The target is SOUL heme-binding protein.

Target sequence: MFFRLNFFLIILFTHSQVMAYEEPSFNIVYQTEVYEIRHYFDRIAVQANYTNQNSSFRNLFNYISGANIDTKKIKMTTPVTQSKENSEMVMQFFLPSKFTKKTAPVPTDPRVKLITIEEGYFAVIQYSGRLTDKNFNKHKKILKKNLNEDKIEIIGPAIKAIYNGPFTLPIFRRNEAMYRVDWKKL

Starting minibinder sequence: NDSDDDKFELEIIAGYMLNPIQHAPGPLRKPLKKIMKKELKKKAKEIKKEREEEEEEEEEEEEEE

Predicted starting complex, target first:
Amino acid sequence: MFFRLNFFLIILFTHSQVMAYEEPSFNIVYQTEVYEIRHYFDRIAVQANYTNQNSSFRNLFNYISGANIDTKKIKMTTPVTQSKENSEMVMQFFLPSKFTKKTAPVPTDPRVKLITIEEGYFAVIQYSGRLTDKNFNKHKKILKKNLNEDKIEIIGPAIKAIYNGPFTLPIFRRNEAMYRVDWKKL
Amino acid sequence: NDSDDDKFELEIIAGYMLNPIQHAPGPLRKPLKKIMKKELKKKAKEIKKEREEEEEEEEEEEEEE
């Protein structure tokens, strides 16, 4: 009885730590009932191209688990992103903001690339529900339609962003579809 | 494919569970991984049930139209 109670207290403490995932910083520069425009600062990320989602996720997870020249264990952040670039799917993990291009450890796996995602403006629609391609494509289309109606130019691929941690209640699921845009304040 | 989407969601959830365990003190890692595996099985059942309920609701709406 007491042995199991101590176990539950450890789980609750670990649970609390896991719910505090870092997210890249941004400013909201425009907002409608449907979408918002965010200004993101430069972000350091690791990227893998994939033909298999499980292997790409594993390769990125291995990097933050010590598959780098410093054998450094790095805390995972949110979101995990997917996009299609040059007919290839890519997956990205953002590094904690304390890392710079100089301080981020170099990957040891050649399938993992350390990159800088340049500052810029992104149109974002937030949605809930199941993590499916159908649901993503639905909200991506809504976002694109609204941007076209508002005459906001899309300049990059669609991005799927997945924020859901292990203890997120279903009603609080956070998924996002994004486009990089050419934002000109009028 | 809905089954592949379920697997990917579970893999992300598993990563977010495992990452903090890797930062835990050594004696705690194995017990925490055992608990993680049990929680992942529960989560897999929840995701499958939610998918099946969504599919049933869609079928009912189509039949009513």

All the structures here, and every gain, loss or tie in binding, are computed estimates rather than measurements.

Round 1 tests K43V in the binder's second helix, where Lys43 only grazes the target's Pro166 and Thr168. Carrying K43V, the binder is predicted to bind about as well as the starting design, which remains the reference. Valine makes no lasting contact, but there was probably little to lose.

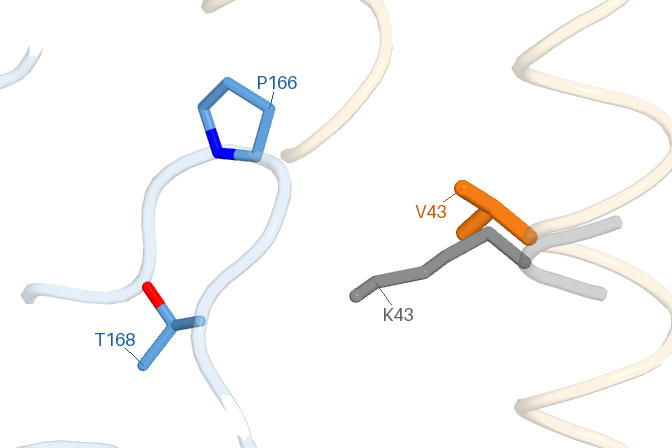
K43V near the target's Pro166 and Thr168, with the old side chain gray, the new one orange and target residues blue. These views use one predicted model apiece and draw its polar contacts as dashes; the text goes by what most predictions agree on, which may be fewer bonds.

Round 2 tries R51W in the same helix. The binder's Arg51 lies against the target's Arg130 despite their shared charge. With R51W in place, predicted binding is far worse, and the mutation is dropped. The variant cannot be placed reliably on the target, so any explanation is tentative, but a rigid indole may not fit where a flexible arginine does.

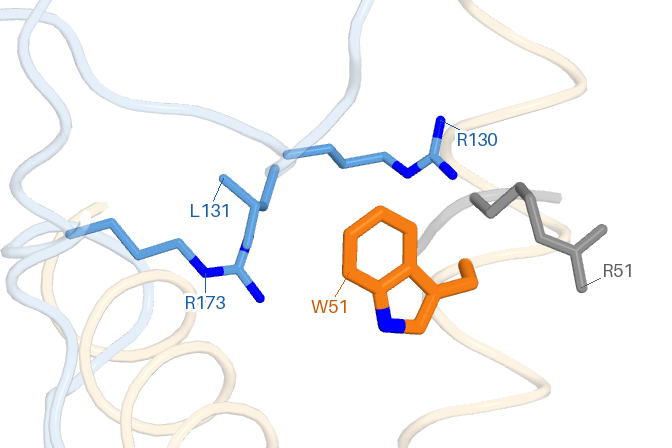
R51W laid onto the earlier design's pose, with the target's Arg130, Leu131 and Arg173.

Round 3 makes R29K, at a second-helix arginine close to the target's Lys73. The variant is predicted to bind about as strongly as the reference, which stays. Lysine keeps positive charge beside positive charge, so any repulsion presumably persists.

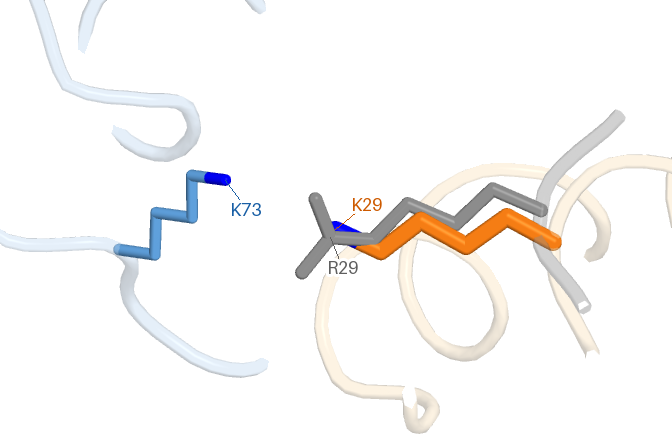
R29K beside the target's Lys73.

Round 4 introduces P20D in the first helix, where the binder's Pro20 has no consistent target contact. If the binder takes on P20D, its engagement is expected to be enhanced, and this variant becomes the reference. Asp20 rests against the target's Tyr21 and hydrogen-bonds to it. That new polar contact plausibly outweighs what is lost nearby: the binder's Tyr16 gives up a backbone hydrogen bond to Tyr21, and its Asn19 and Gln22 leave the target's Phe61.

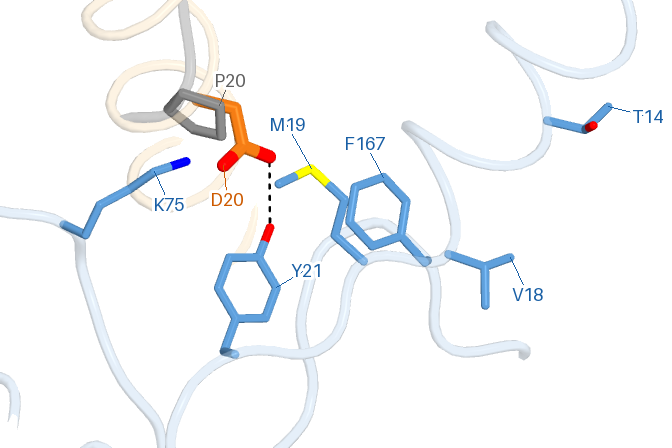
P20D among the target's Thr14, Val18, Met19, Tyr21, Lys75 and Phe167.

Round 5 tests D6F, replacing a first-helix aspartate that forms a salt bridge with the target's Arg130. The modelled interaction is weaker than that of the reference, so Asp6 stays. Phenylalanine finds no stable partner, and the binder's Asp2 also loses its bridge to Arg130. This site appears to prefer negative charge to hydrophobic bulk.

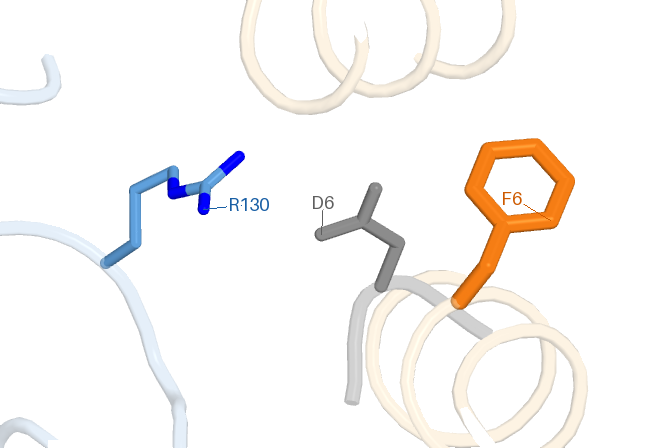
D6F near the target's Arg130.

Round 6 tries M17E in the first helix, where the binder's Met17 leans on the target's Pro166. With this mutation, the binder is expected to bind worse, and it is set aside. Glutamate still reaches Pro166, but a carboxylate is probably a poor partner for that nonpolar ring. The bridge from the binder's Asp2 to the target's Arg130 also disappears.

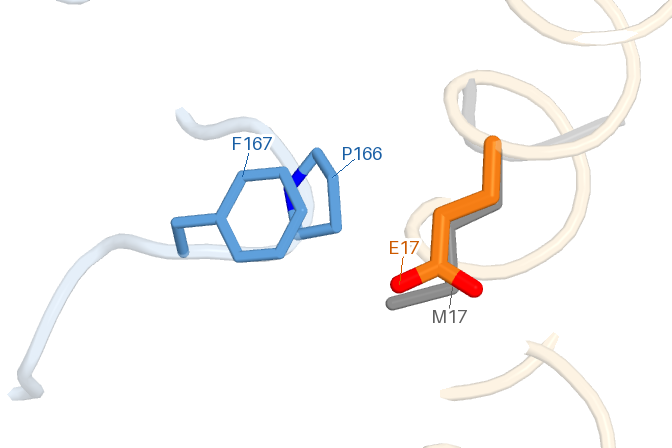
M17E with the target's Pro166 and Phe167.

Round 7 changes the same Pro166-facing methionine with M17Q. The variant is predicted to bind less strongly, so Met17 stays. Glutamine also touches Pro166, while the binder's Asp2 and Arg51 lose contact with the target's Arg130. Since both a charged and a neutral polar replacement fall short, methionine's hydrophobicity seems to matter.

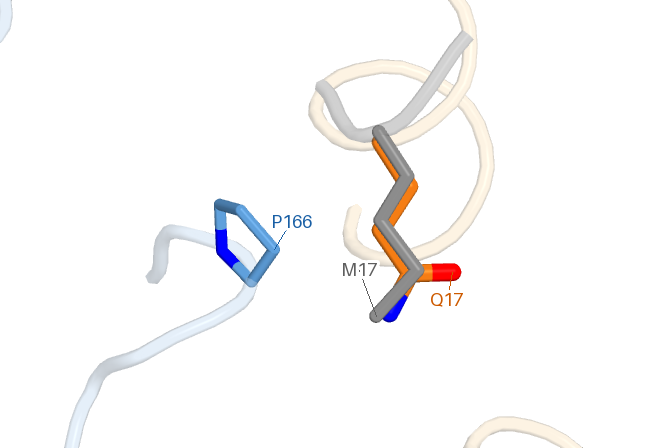
M17Q against the target's Pro166.

Round 8 combines Y16F/E50W/R51E. In the first helix, Tyr16 nestles among the target's Tyr21, Met76, Thr77, Thr78, Gly165 and Pro166, and hydrogen-bonds to the Thr77 backbone. The binder's Glu50 and Arg51 both touch the target's Arg130, and Glu50 pairs with its Arg173. With these mutations, modelled engagement is severely impaired, and none is kept.

Phe16 retains the ring contacts but lacks the hydroxyl for the hydrogen bond. Trp50 loses the salt bridge and only brushes Arg130, and Glu51 makes no lasting contact despite its complementary charge. The binder's Asp2 and Glu54 also release Arg130, although its Glu9 gains a bridge there. The lost polar contacts are a plausible cause, but no single mutation can be blamed.

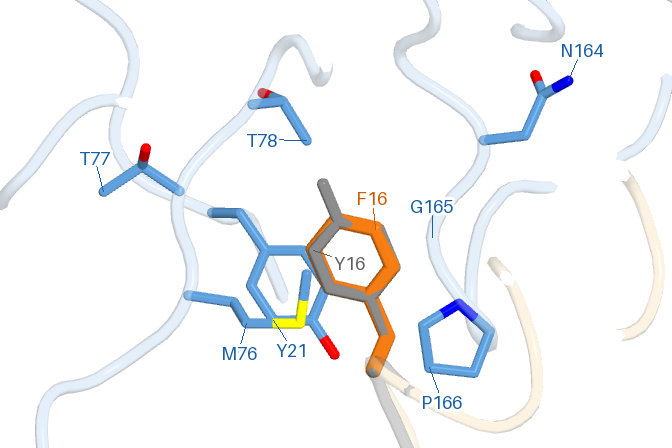
Y16F among the target's Tyr21, Met76, Thr77, Thr78, Asn164, Gly165 and Pro166.

Round 9 makes D6N/E9W/Q22I along the first helix. Asp6 pairs with the target's Arg130, Glu9 touches its Leu131 and pairs with Arg173, and Gln22 hydrogen-bonds to its Ser65. Carrying this set, the binder forms a weaker predicted interaction, and the reference stands. Asn6 has no stable contact, Trp9 spreads over the target's Leu131, Thr132 and Ile162 with a hydrogen bond to the Leu131 backbone, and Ile22 meets the target's Lys73. The added packing may not repay the lost salt bridges, consistent with the earlier cost of replacing Asp6.

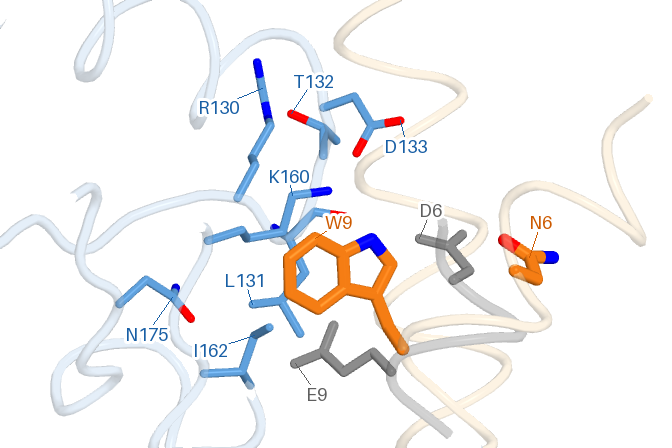
E9W and D6N near the target's Arg130, Leu131, Thr132, Asp133, Lys160, Ile162 and Asn175.

Round 10 tests E11Q/Q22M/M36F. In the first helix, Glu11 touches the target's Phe57 and Gln22 hydrogen-bonds to its Ser65, while Met36 in the second helix has no consistent partner. With these in place, the binder is predicted to bind better, and all three enter the reference.

Gln11 keeps Phe57 and hydrogen-bonds to the target's Asn54, including its backbone; unlike a carboxylate, an amide can donate hydrogen bonds. Met22 lies against the target's Ser65 and Lys73, and Phe36 meets its Phe167. The binder's Ala24 and Pro25 also reach the target's Phe13, and Pro31 reaches its Ile10. Better hydrogen bonding and broader packing may both help, though the mutations' shares are unknown.

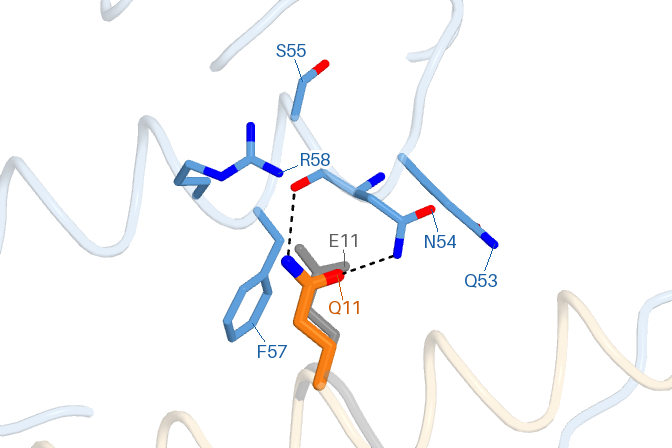
E11Q with the target's Gln53, Asn54, Ser55, Phe57 and Arg58.

Round 11 tries D4E/E9A/K43Q. The binder's Asp4 skims the target's Gln53, Glu9 contacts its Leu131 and Arg173, and Lys43 now hydrogen-bonds to its Thr168 backbone. The variant is expected to bind about as strongly, leaving the reference unchanged. Glu4 remains marginal, Gln43 keeps the hydrogen bond, and Ala9 still touches Leu131. Glu9's salt bridge thus looks dispensable in this combination, as do the recently gained contacts with the target's Phe13 and Ile10, which vanish.

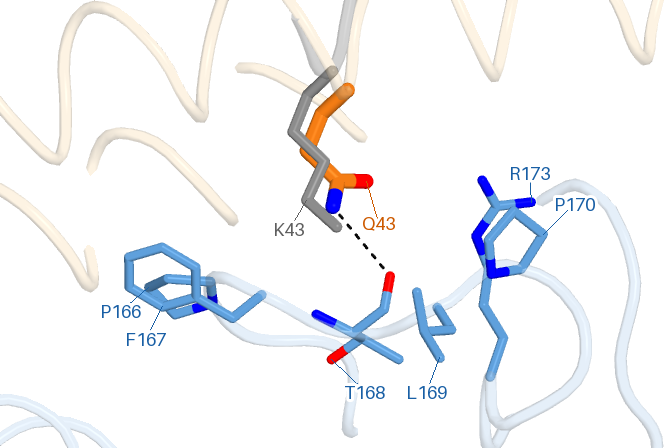
K43Q beside the target's Pro166, Phe167, Thr168, Leu169, Pro170 and Arg173.

Round 12 introduces I12M/G15M/A24I. In the first helix, Ile12 sits against the target's Phe57 and Ile162, and Gly15 lightly touches its Phe57, Phe61 and Met76. Ala24, in the binder's loop, meets the target's Phe13. If the binder takes on these mutations, its engagement is predicted to be impaired, so they are discarded.

Met12 additionally reaches the target's Val80, and Met15 contacts its Phe57, Arg58 and Phe61, but Ile24 loses Phe13. The binder's Phe8, Tyr16 and Leu18 lose packing with the target's Gln82, Thr77 and Phe61, respectively. The extra bulk may keep the helix from seating closely.

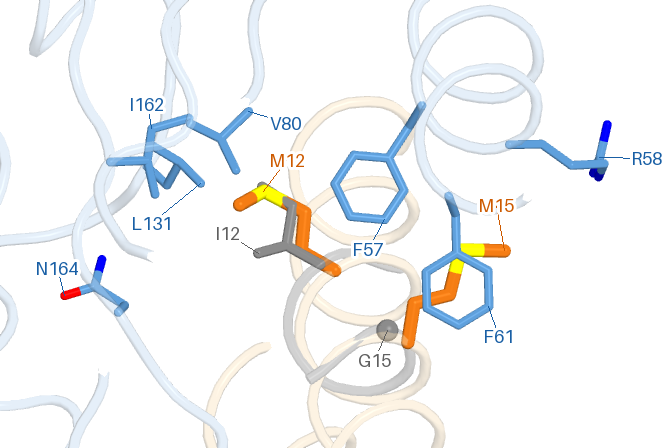
I12M and G15M with the target's Phe57, Arg58, Phe61, Val80, Leu131, Ile162 and Asn164.

Round 13 makes E54D in the second helix, where Glu54 pairs with the target's Arg130. The computed interaction roughly matches that of the reference, which is retained. The shorter aspartate keeps the bridge, suggesting that charge matters more than length here. The contacts with the target's Phe13 and Ile10 again lapse without evident cost.

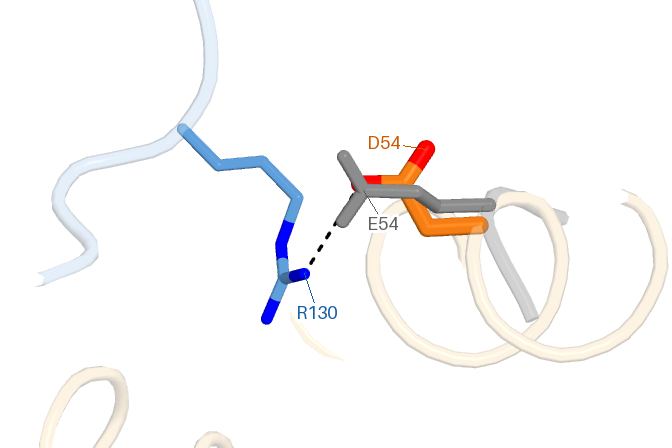
E54D beside the target's Arg130.

Round 14 tests D2S/K33R/E46Q. Asp2, at the start of the first helix, pairs with the target's Arg130. In the second helix, Lys33 has no regular partner and Glu46 grazes the target's Pro170. With this set in place, predicted binding is about the same, and it is not adopted. Ser2 hydrogen-bonds to Arg130, perhaps standing in for the bridge, while Arg33 stays unengaged and Gln46 settles against Pro170.

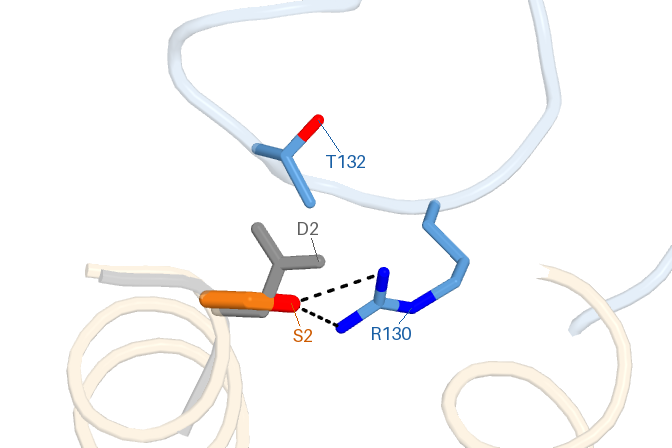
D2S near the target's Arg130 and Thr132.

Round 15 tries L18M/E54D/E58D. The first helix's Leu18 touches the target's Phe61, and the second helix's Glu54 and Glu58 pair with its Arg130 and Lys134, respectively. The variant is predicted to bind about as strongly, and the reference holds. Each replacement keeps its partner, presumably because it preserves the hydrophobic or acidic character of the position.

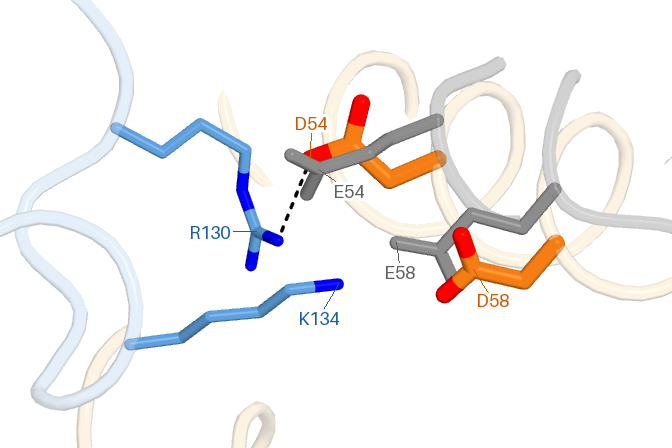
E54D and E58D with the target's Arg130 and Lys134.

The best design overall comes from round 10 and carries E11Q/P20D/Q22M/M36F. It is predicted to bind far better than the starting design, with a confidently modelled interface.

Final sequence: NDSDDDKFELQIIAGYMLNDIMHAPGPLRKPLKKIFKKELKKKAKEIKKEREEEEEEEEEEEEEE

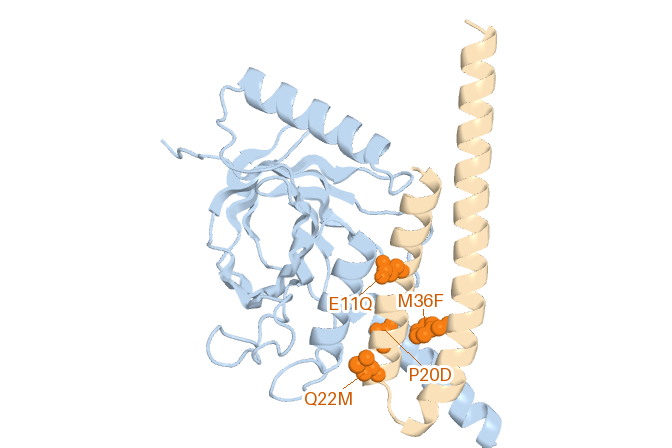
The final complex, with the target pale blue, the binder pale orange and the side chains that differ from the start as orange spheres.

For this target, the predictions favor a closely seated first helix with a hydrophobic face. The binder's Phe8, Ile12 and Leu18 cover the surface around the target's Phe57 and Phe61, while Ile13, Tyr16 and Met17 meet its Pro166. Polar groups help where they find specific partners, most clearly the binder's Asp20 at the target's Tyr21. Likely contributors include Tyr16's hydrogen bond to the target's Thr77 and, as a set, Gln11 at its Asn54, Met22 at its Ser65 and Lys73, and Phe36 at its Phe167.

The target's basic patch of Arg130, Lys134 and Arg173 appears to want acidic partners, notably the binder's Asp6 and probably positions 50, 54 and 58, with either acid serving at the last two. Binder positions 2, 4, 9, 29, 33, 43 and 46 tolerate some change. The predictions argue against removing the charge at 6, putting a polar residue at 17, enlarging 15 and 24 together with I12M, or replacing Arg51 with tryptophan, even though that arginine sits beside a like charge.